# Side-chain changes in a nanobody against ribosome-binding factor A

A phenylalanine on a β-strand of bacterial ribosome-binding factor A marks this site, and the starting nanobody surrounds it with CDR2 and CDR3. Every structure and binding outcome here is a prediction from a modelled interface, not a measurement.

Target sequence: MLDYKRTDRIGALMQREISDILQRQIKDPRVGFCTVTHVEVSNDLRHAKVRVSIMGDENQRQNSMAGLKNAAGFIRREIGQRLSLRYTPEIRFIRDKSVDYILTVDKLLKEIETEYGKGARVKKLY

Starting nanobody: QVQLVESGGGLVQAGGSLRLSCAASGSISSTWAGGWYRQAPGKERELVAAINSNGRTAYADSVKGRFTISRDNAKNTVYLQMNSLKPEDTAVYYCNFQDGGNVFIINSPDAYWGKGTPVTVSS

Structure prediction before any mutation:
């Protein structure tokens, strides 16, 4: 019920929706092999830092970051529509070099399958 | 619904090779991406290799140069050629398929998973 819980919830929703947009709607061949590890939304809801982990050599990682930057406007518009936000945070992609976050997703995947069935969309997590 | 059938695992001596196969059956889109993960006993599951719908590949540093991922679009099959195997490659290997395939989402919640195929590399 507090504003910081609202920013955390928006961040979690954005993480799931950005992942789906990347998987299904991004055609830029520079964006290859990634996961959204965290979305941090500013307290004023105007900015979102989207942390991504990218698999590949340094050239593939640099190309993916360039493709993500190029797609940021499109992704922001899609997020605004999907989440019905009055103001959609500006999106900035930041490379996440941590590997620990990747390992917790296996547990999340099993929770999704148990609660919503295999193939459930991110929106249905709530 | 999509089902994945893995094959090719087993016991092999260090320095040897194995080829894993994973075929998707059922209704999979014309564009898909594939990947291989592994999980050793007492360790965390990790992405080993991935291949997107455009045929581009990426590899974990621990297997780069030794493993090769490939795909057969006509058979909806992804392969993992594993050469110069080491005891630390011992794990259960899981294949992974994603519809929409242009970007491979690591640990996508909207992906299909195989049951796993054990690989044991003895010294």

Numbering runs sequentially along each chain, not by an antibody scheme. The phenylalanine is target Phe33. Binder residues 104 and 106 pair their backbones with its strand, while other CDR3 residues meet the target helix bearing Gln23. Each variant is made from, and compared with, the parent sequence, meaning the best design up to that point.

## F104S/I105L

In CDR3, binder Phe104 lies against target Phe33 and makes backbone hydrogen bonds with Gly32 and Cys34, while binder Ile105 touches target Leu22 and Gln23. The predicted effect of F104S/I105L is that binding gets much weaker. No reliable pose emerges. Losing the aromatic ring is a plausible cause, but neither change is tested alone.

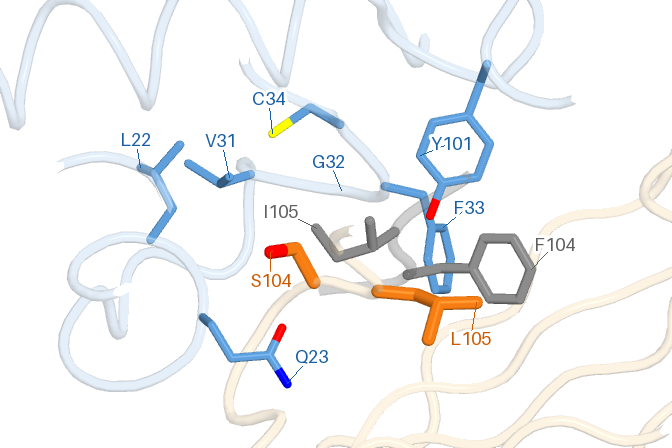
F104S/I105L, with old side chains gray, new ones orange, and target residues including Leu22, Gln23 and Phe33 blue. The close-ups each come from a single predicted structure, whose polar contacts are dashed; the discussion ignores those that don't recur across predictions.

## R56W

Binder Arg56, in CDR2, hydrogen-bonds to the backbone of target Pro29 and rests on Phe33. In the R56W variant, predicted recognition of the target is poorer than in the parent sequence. Tryptophan touches target Pro29, Arg30 and Phe33 but drops the hydrogen bond. The pose shifts, and binder Ile106 leaves Phe33, suggesting that the ring fits at its neighbours' expense.

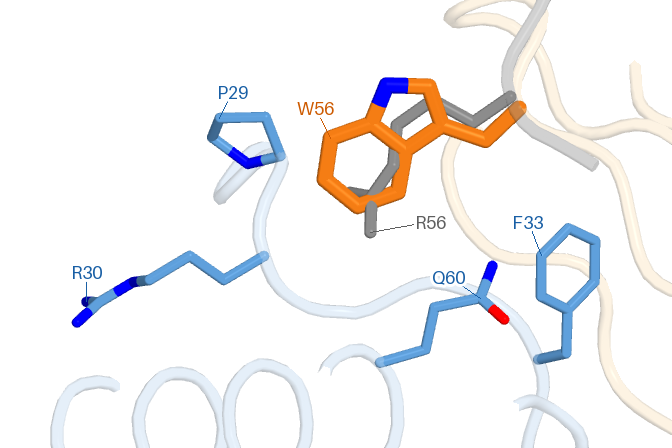
R56W beside target Pro29, Arg30, Phe33 and Gln60.

## N52R

Binder Asn52, also in CDR2, touches target Phe33. N52R is predicted to yield a binder about equivalent to the parent sequence, and is not kept. Arginine hydrogen-bonds to the backbone of target Pro29 and Val31 and lies along Gly32 and Phe33. The shifted pose may cancel these gains, since binder Asn102 and Ile106 lose their packing against target Lys27 and Phe33, respectively.

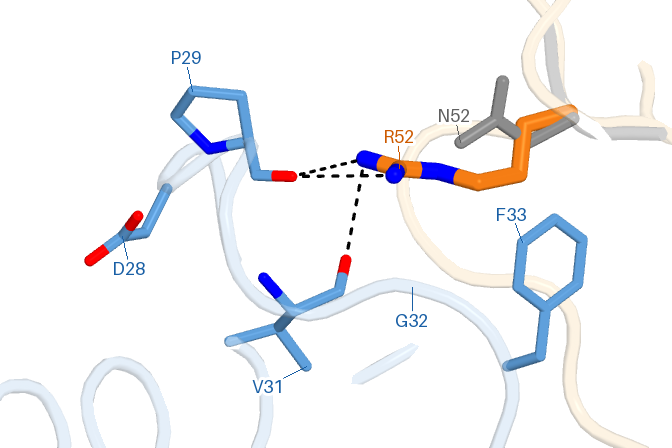
N52R beside target Pro29, Val31, Gly32 and Phe33.

## A50Y/N102F

Binder Ala50 in CDR2 touches target Phe33, and Asn102 in CDR3 hydrogen-bonds to the backbone of target Ile26 and Lys27. With A50Y/N102F applied, binding is expected to be greatly reduced. The complex cannot be placed with confidence. Tyrosine may crowd Phe33, and a phenylalanine side chain cannot supply asparagine's hydrogen bonds, so either could be responsible.

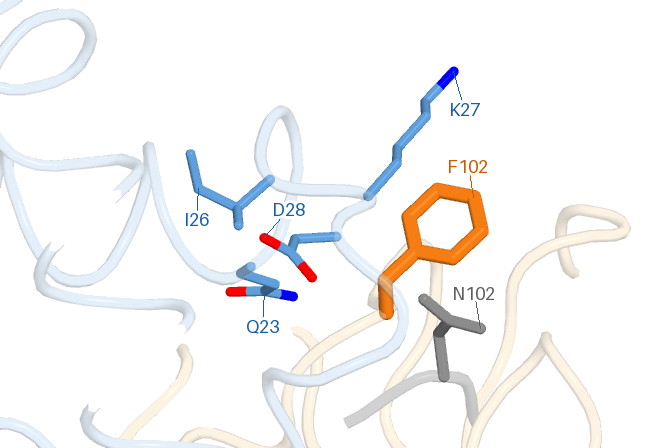
N102F beside target Gln23, Ile26, Lys27 and Asp28.

## R56Y/G101S

Binder Arg56 contacts target Pro29 and Phe33, while Gly101 in CDR3 only grazes target Gln23. The computed effect of R56Y/G101S is weaker binding. Tyrosine keeps the Phe33 contact without the Pro29 bond, and serine hydrogen-bonds to Gln23. As the pose shifts, binder Val103 leaves target Leu22 and Ile26, a hydrophobic loss that may outweigh the new bond.

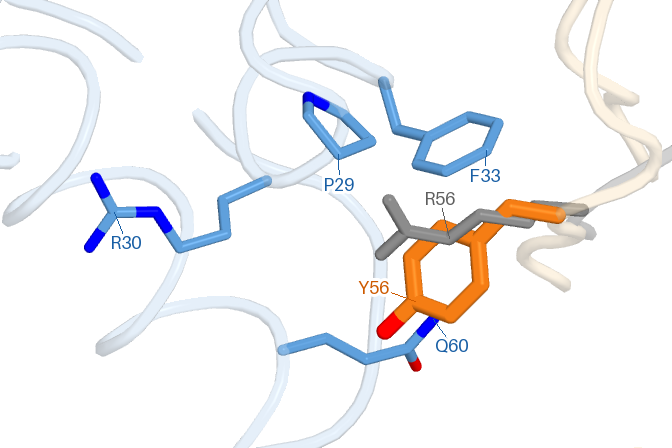
R56Y beside target Pro29, Arg30, Phe33 and Gln60.

## D99Q

Binder Asp99, in CDR3, hydrogen-bonds to target Gln23 through its backbone. In the D99Q variant, modelled recognition is improved, and this becomes the parent sequence. Glutamine keeps the same bond. A shift in pose adds a backbone bond from binder Gly101 to Gln23 and links framework Gln39 and Arg45 to target Asp106, though binder Thr57 loses its bond to target Gln60. The benefit may come from this resettling or from removing a charge.

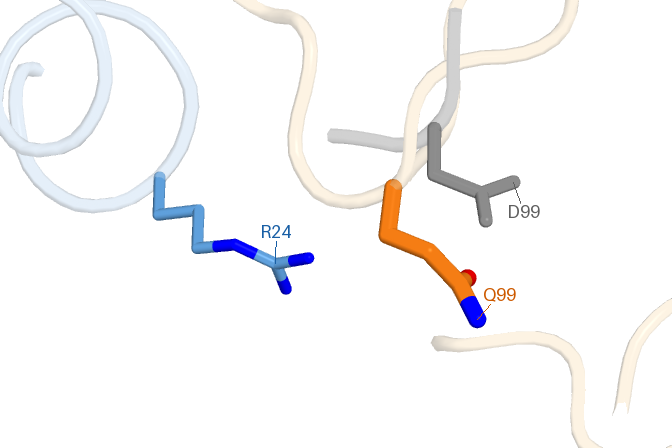
D99Q beside target Arg24.

## N52R/R56E

Binder Asn52 and Arg56 both touch target Phe33, with Arg56 also bonding to the Pro29 backbone. N52R/R56E, applied to this binder, yields a tighter predicted complex, and both changes are carried forward. Arg52 bonds to the backbone of target Pro29 and Val31, while Glu56 stays against Phe33 and hydrogen-bonds to target Gln60.

N52R alone is neutral in the starting design, so the pair may cooperate: arginine takes over the target loop, and glutamate spares it a neighbouring positive charge. The intervening D99Q change could also matter.

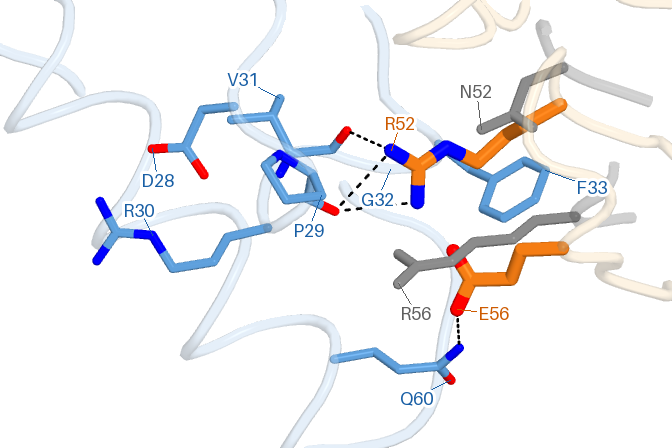
N52R/R56E beside target Pro29, Val31, Phe33 and Gln60.

## T57F

Binder Thr57, in CDR2, makes only glancing contact with target Phe33. With T57F applied, predicted binding is reduced. Phe57 bonds to target Gln60 through its backbone, but the ring finds no packing partner. Across the site, binder Asn102 loses its hold on target Ile26, Lys27 and Asp28, which may account for the decline.

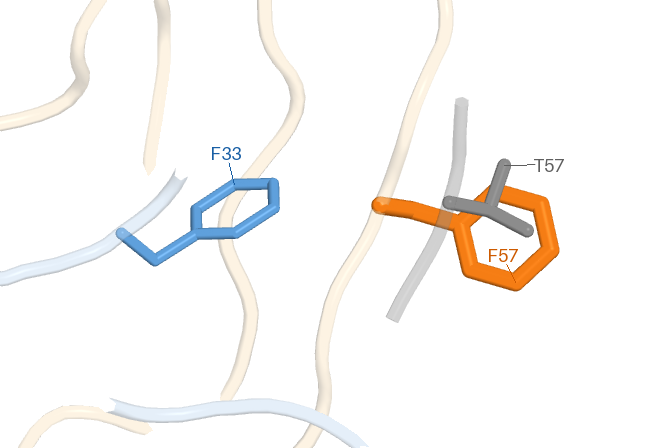
T57F beside target Phe33.

## D110L

In this parent sequence, binder Asp110 of CDR3 sits near the like charge of target Asp20. The expected effect of D110L is that binding gets neither stronger nor weaker, and aspartate stays. Leucine rests against Asp20, and binder Pro109 gains contact with target Ser19. Relief from repulsion is perhaps offset by placing a hydrophobic group on a polar helix face.

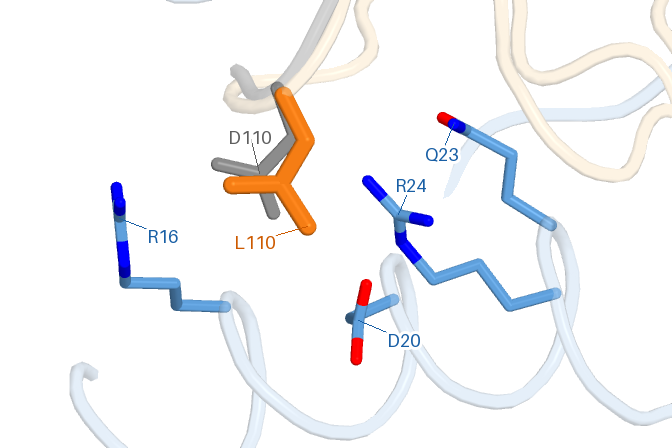
D110L beside target Arg16, Asp20, Gln23 and Arg24, with the old binder laid onto the new pose.

## Y59H/Q99G

Binder Tyr59 in CDR2 brushes target Met55, and binder Gln99 holds the backbone bond to target Gln23. In the Y59H/Q99G variant, predicted recognition is improved, making it the new parent sequence. Both new residues keep the old contacts, and binder Gly101 loses its backbone bond to Gln23. The contacts do not explain the gain, and neither change can be credited alone.

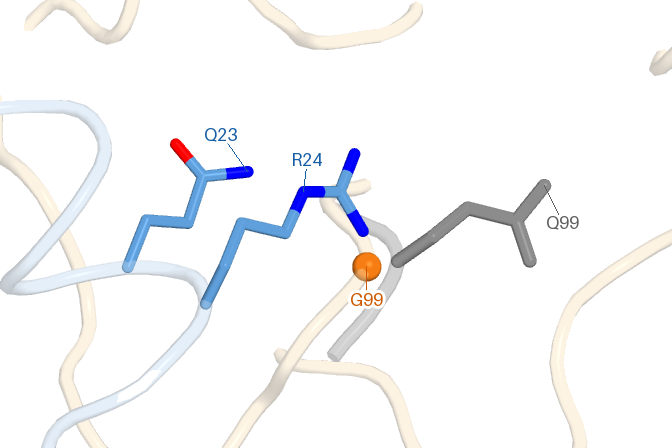
Q99G beside target Gln23 and Arg24, with the old binder laid onto the new pose.

## G99V/N107S

In CDR3, binder Gly99 bonds to target Gln23 and binder Asn107 touches target Val105. G99V/N107S is predicted to yield a looser binder. Valine keeps the backbone bond and serine hydrogen-bonds to target Thr104, but binder Asn102 disengages from target residues 26 to 28. A branched residue at 99 may constrain the loop, although its effect is not isolated.

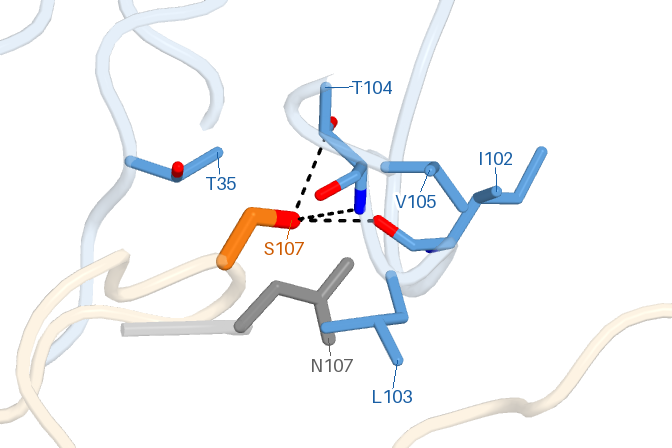
N107S beside target Thr35, Thr104 and Val105.

## N102R/F104V

Binder Asn102 bonds to the backbone of target Ile26 and Asp28, while binder Phe104 pairs with target Gly32 and Cys34 and leans on Phe33. With N102R/F104V applied, computed binding is sharply reduced. There is no trustworthy pose to inspect. Arginine may be too long for asparagine's bonding geometry, and valine too small to replace the ring.

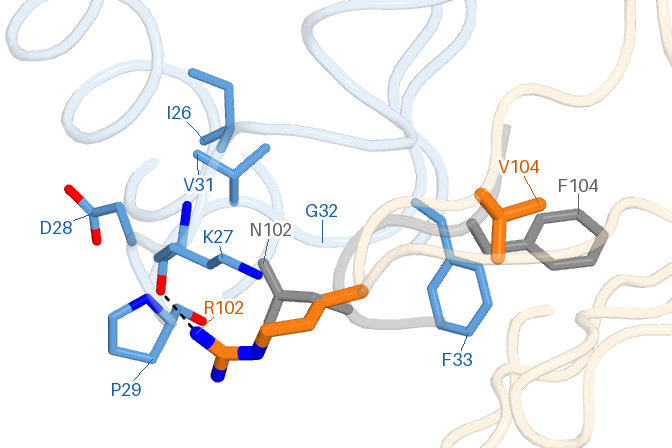
N102R/F104V beside target Ile26, Lys27, Asp28 and Phe33.

## D110S

Binder Asp110 remains near target Asp20, but in the current parent sequence it also forms a salt bridge with target Arg24 and a backbone bond to Gln23. The modelled effect of D110S is that binding gets weaker. Serine hydrogen-bonds to Gln23 but gives up the salt bridge, and new framework contacts with target Ile102 and Leu103 apparently do not compensate. The neutral D110L change is made in a parent without that bridge, which may explain the difference.

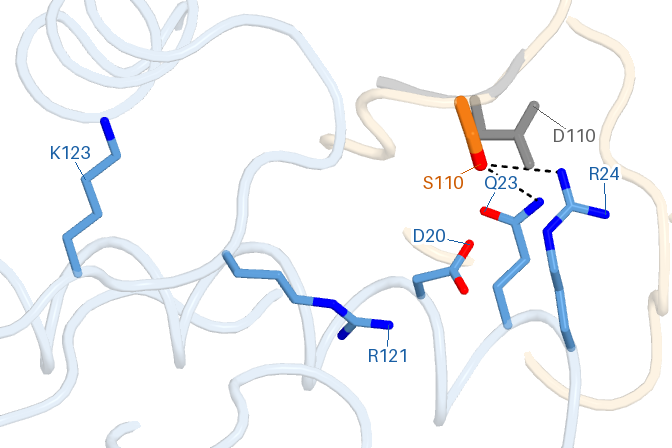
D110S beside target Asp20, Gln23 and Arg24.

## F104W

Binder Phe104 sits against target Phe33, between its backbone partners Gly32 and Cys34. In the F104W variant, predicted recognition is far poorer than in the parent sequence. Tryptophan preserves those contacts, yet binder Asn102 loses target residues 26 to 28, so the larger ring may displace the loop. The same loss accompanies milder declines in other variants and does not fully explain this one.

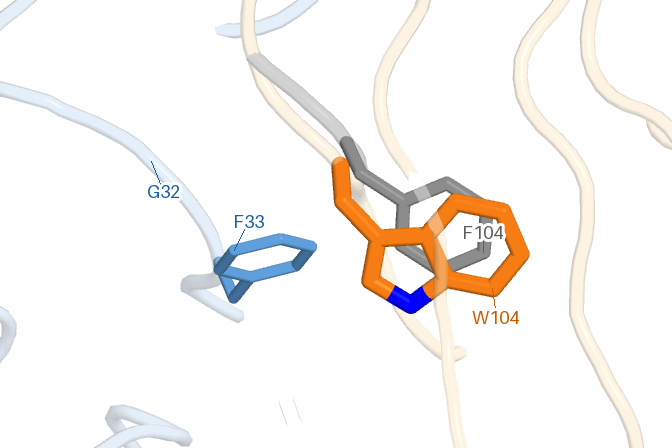
F104W beside target Gly32 and Phe33.

## R52N

Binder Arg52 bonds to the backbone of target Pro29 and Val31 and covers Gly32 and Phe33. R52N, which restores the starting residue, is expected to yield a looser binder. Asparagine retains only the Phe33 contact. This isolates a contribution from arginine when Glu56 is present, probably through its reach to the target backbone.

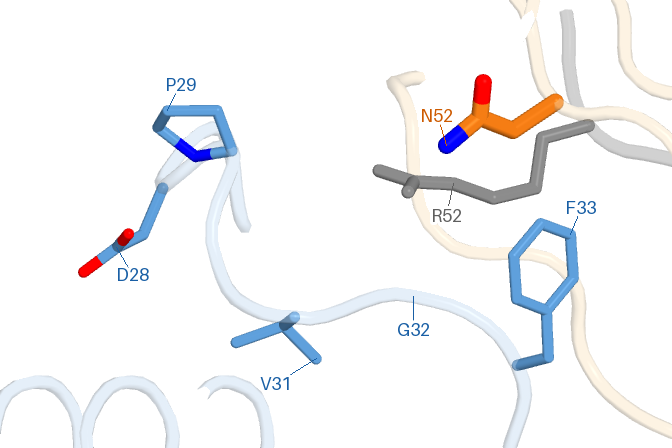
R52N beside target Pro29, Val31, Gly32 and Phe33.

## I106Y

Binder Ile106 lies across target Phe33, Cys34 and Thr35, and its backbone bonds to the last two. With I106Y applied, predicted binding is greatly reduced. Tyrosine reaches target Ser53, Ile54 and Tyr101, and the framework gains contacts too. However, the Thr35 bond disappears, as do binder Asn102's packing against target Lys27 and binder Asp110's bond to target Gln23. The bulkier side chain may strain CDR3, though the contacts do not explain so large a drop.

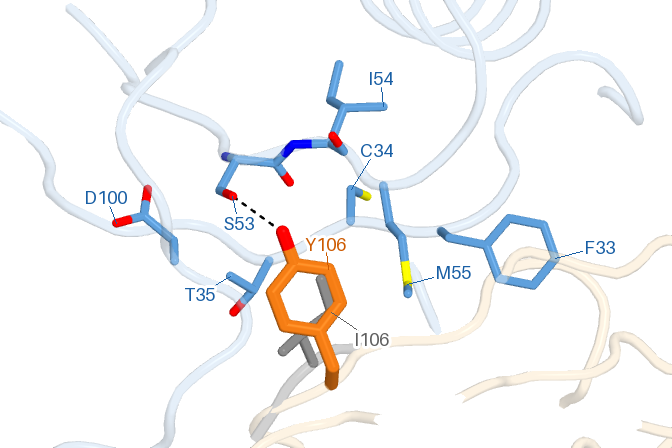
I106Y beside target Phe33, Thr35, Ser53 and Ile54.

## N52R/R56E/Y59H/D99G

The best design overall carries these four changes from the start. Its interface is modelled with confidence, and its predicted binding is far better than the starting nanobody's.

Final sequence: QVQLVESGGGLVQAGGSLRLSCAASGSISSTWAGGWYRQAPGKERELVAAIRSNGETAHADSVKGRFTISRDNAKNTVYLQMNSLKPEDTAVYYCNFQGGGNVFIINSPDAYWGKGTPVTVSS

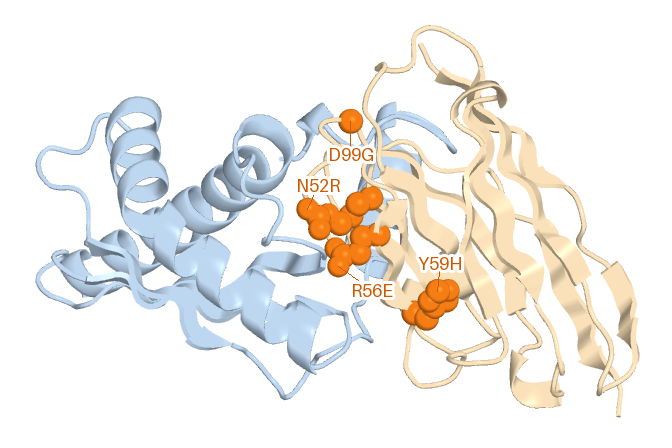
The whole final complex, with the target pale blue, the binder pale orange, and side chains that differ from the start as orange spheres.

The predictions favor a binder that pairs CDR3 with target Gly32 and Cys34 and encloses Phe33. Phenylalanine suits binder position 104 and isoleucine suits 106, with Val103 and Ile105 supplying aliphatic contact around target Leu22. Asn102 offers a short polar side chain to the backbone of target residues 26 to 28, and its contacts erode in several variants with weaker predicted binding.

In CDR2, the favored pairing is a long hydrogen-bond donor, Arg52, with Glu56 facing target Gln60. Binder position 99 meets target Gln23 through its backbone: glutamine is favored over aspartate, and glycine, tested only alongside His59, fares better still. Asp110 appears worth keeping where it reaches target Arg24.

The predictions argue against shrinking Phe104, although that is only tested with other changes, and against adding aromatic bulk. Every variant with a new or larger ring at binder position 50, 56, 57, 102, 104 or 106 is predicted to bind less well, even when it gains contacts.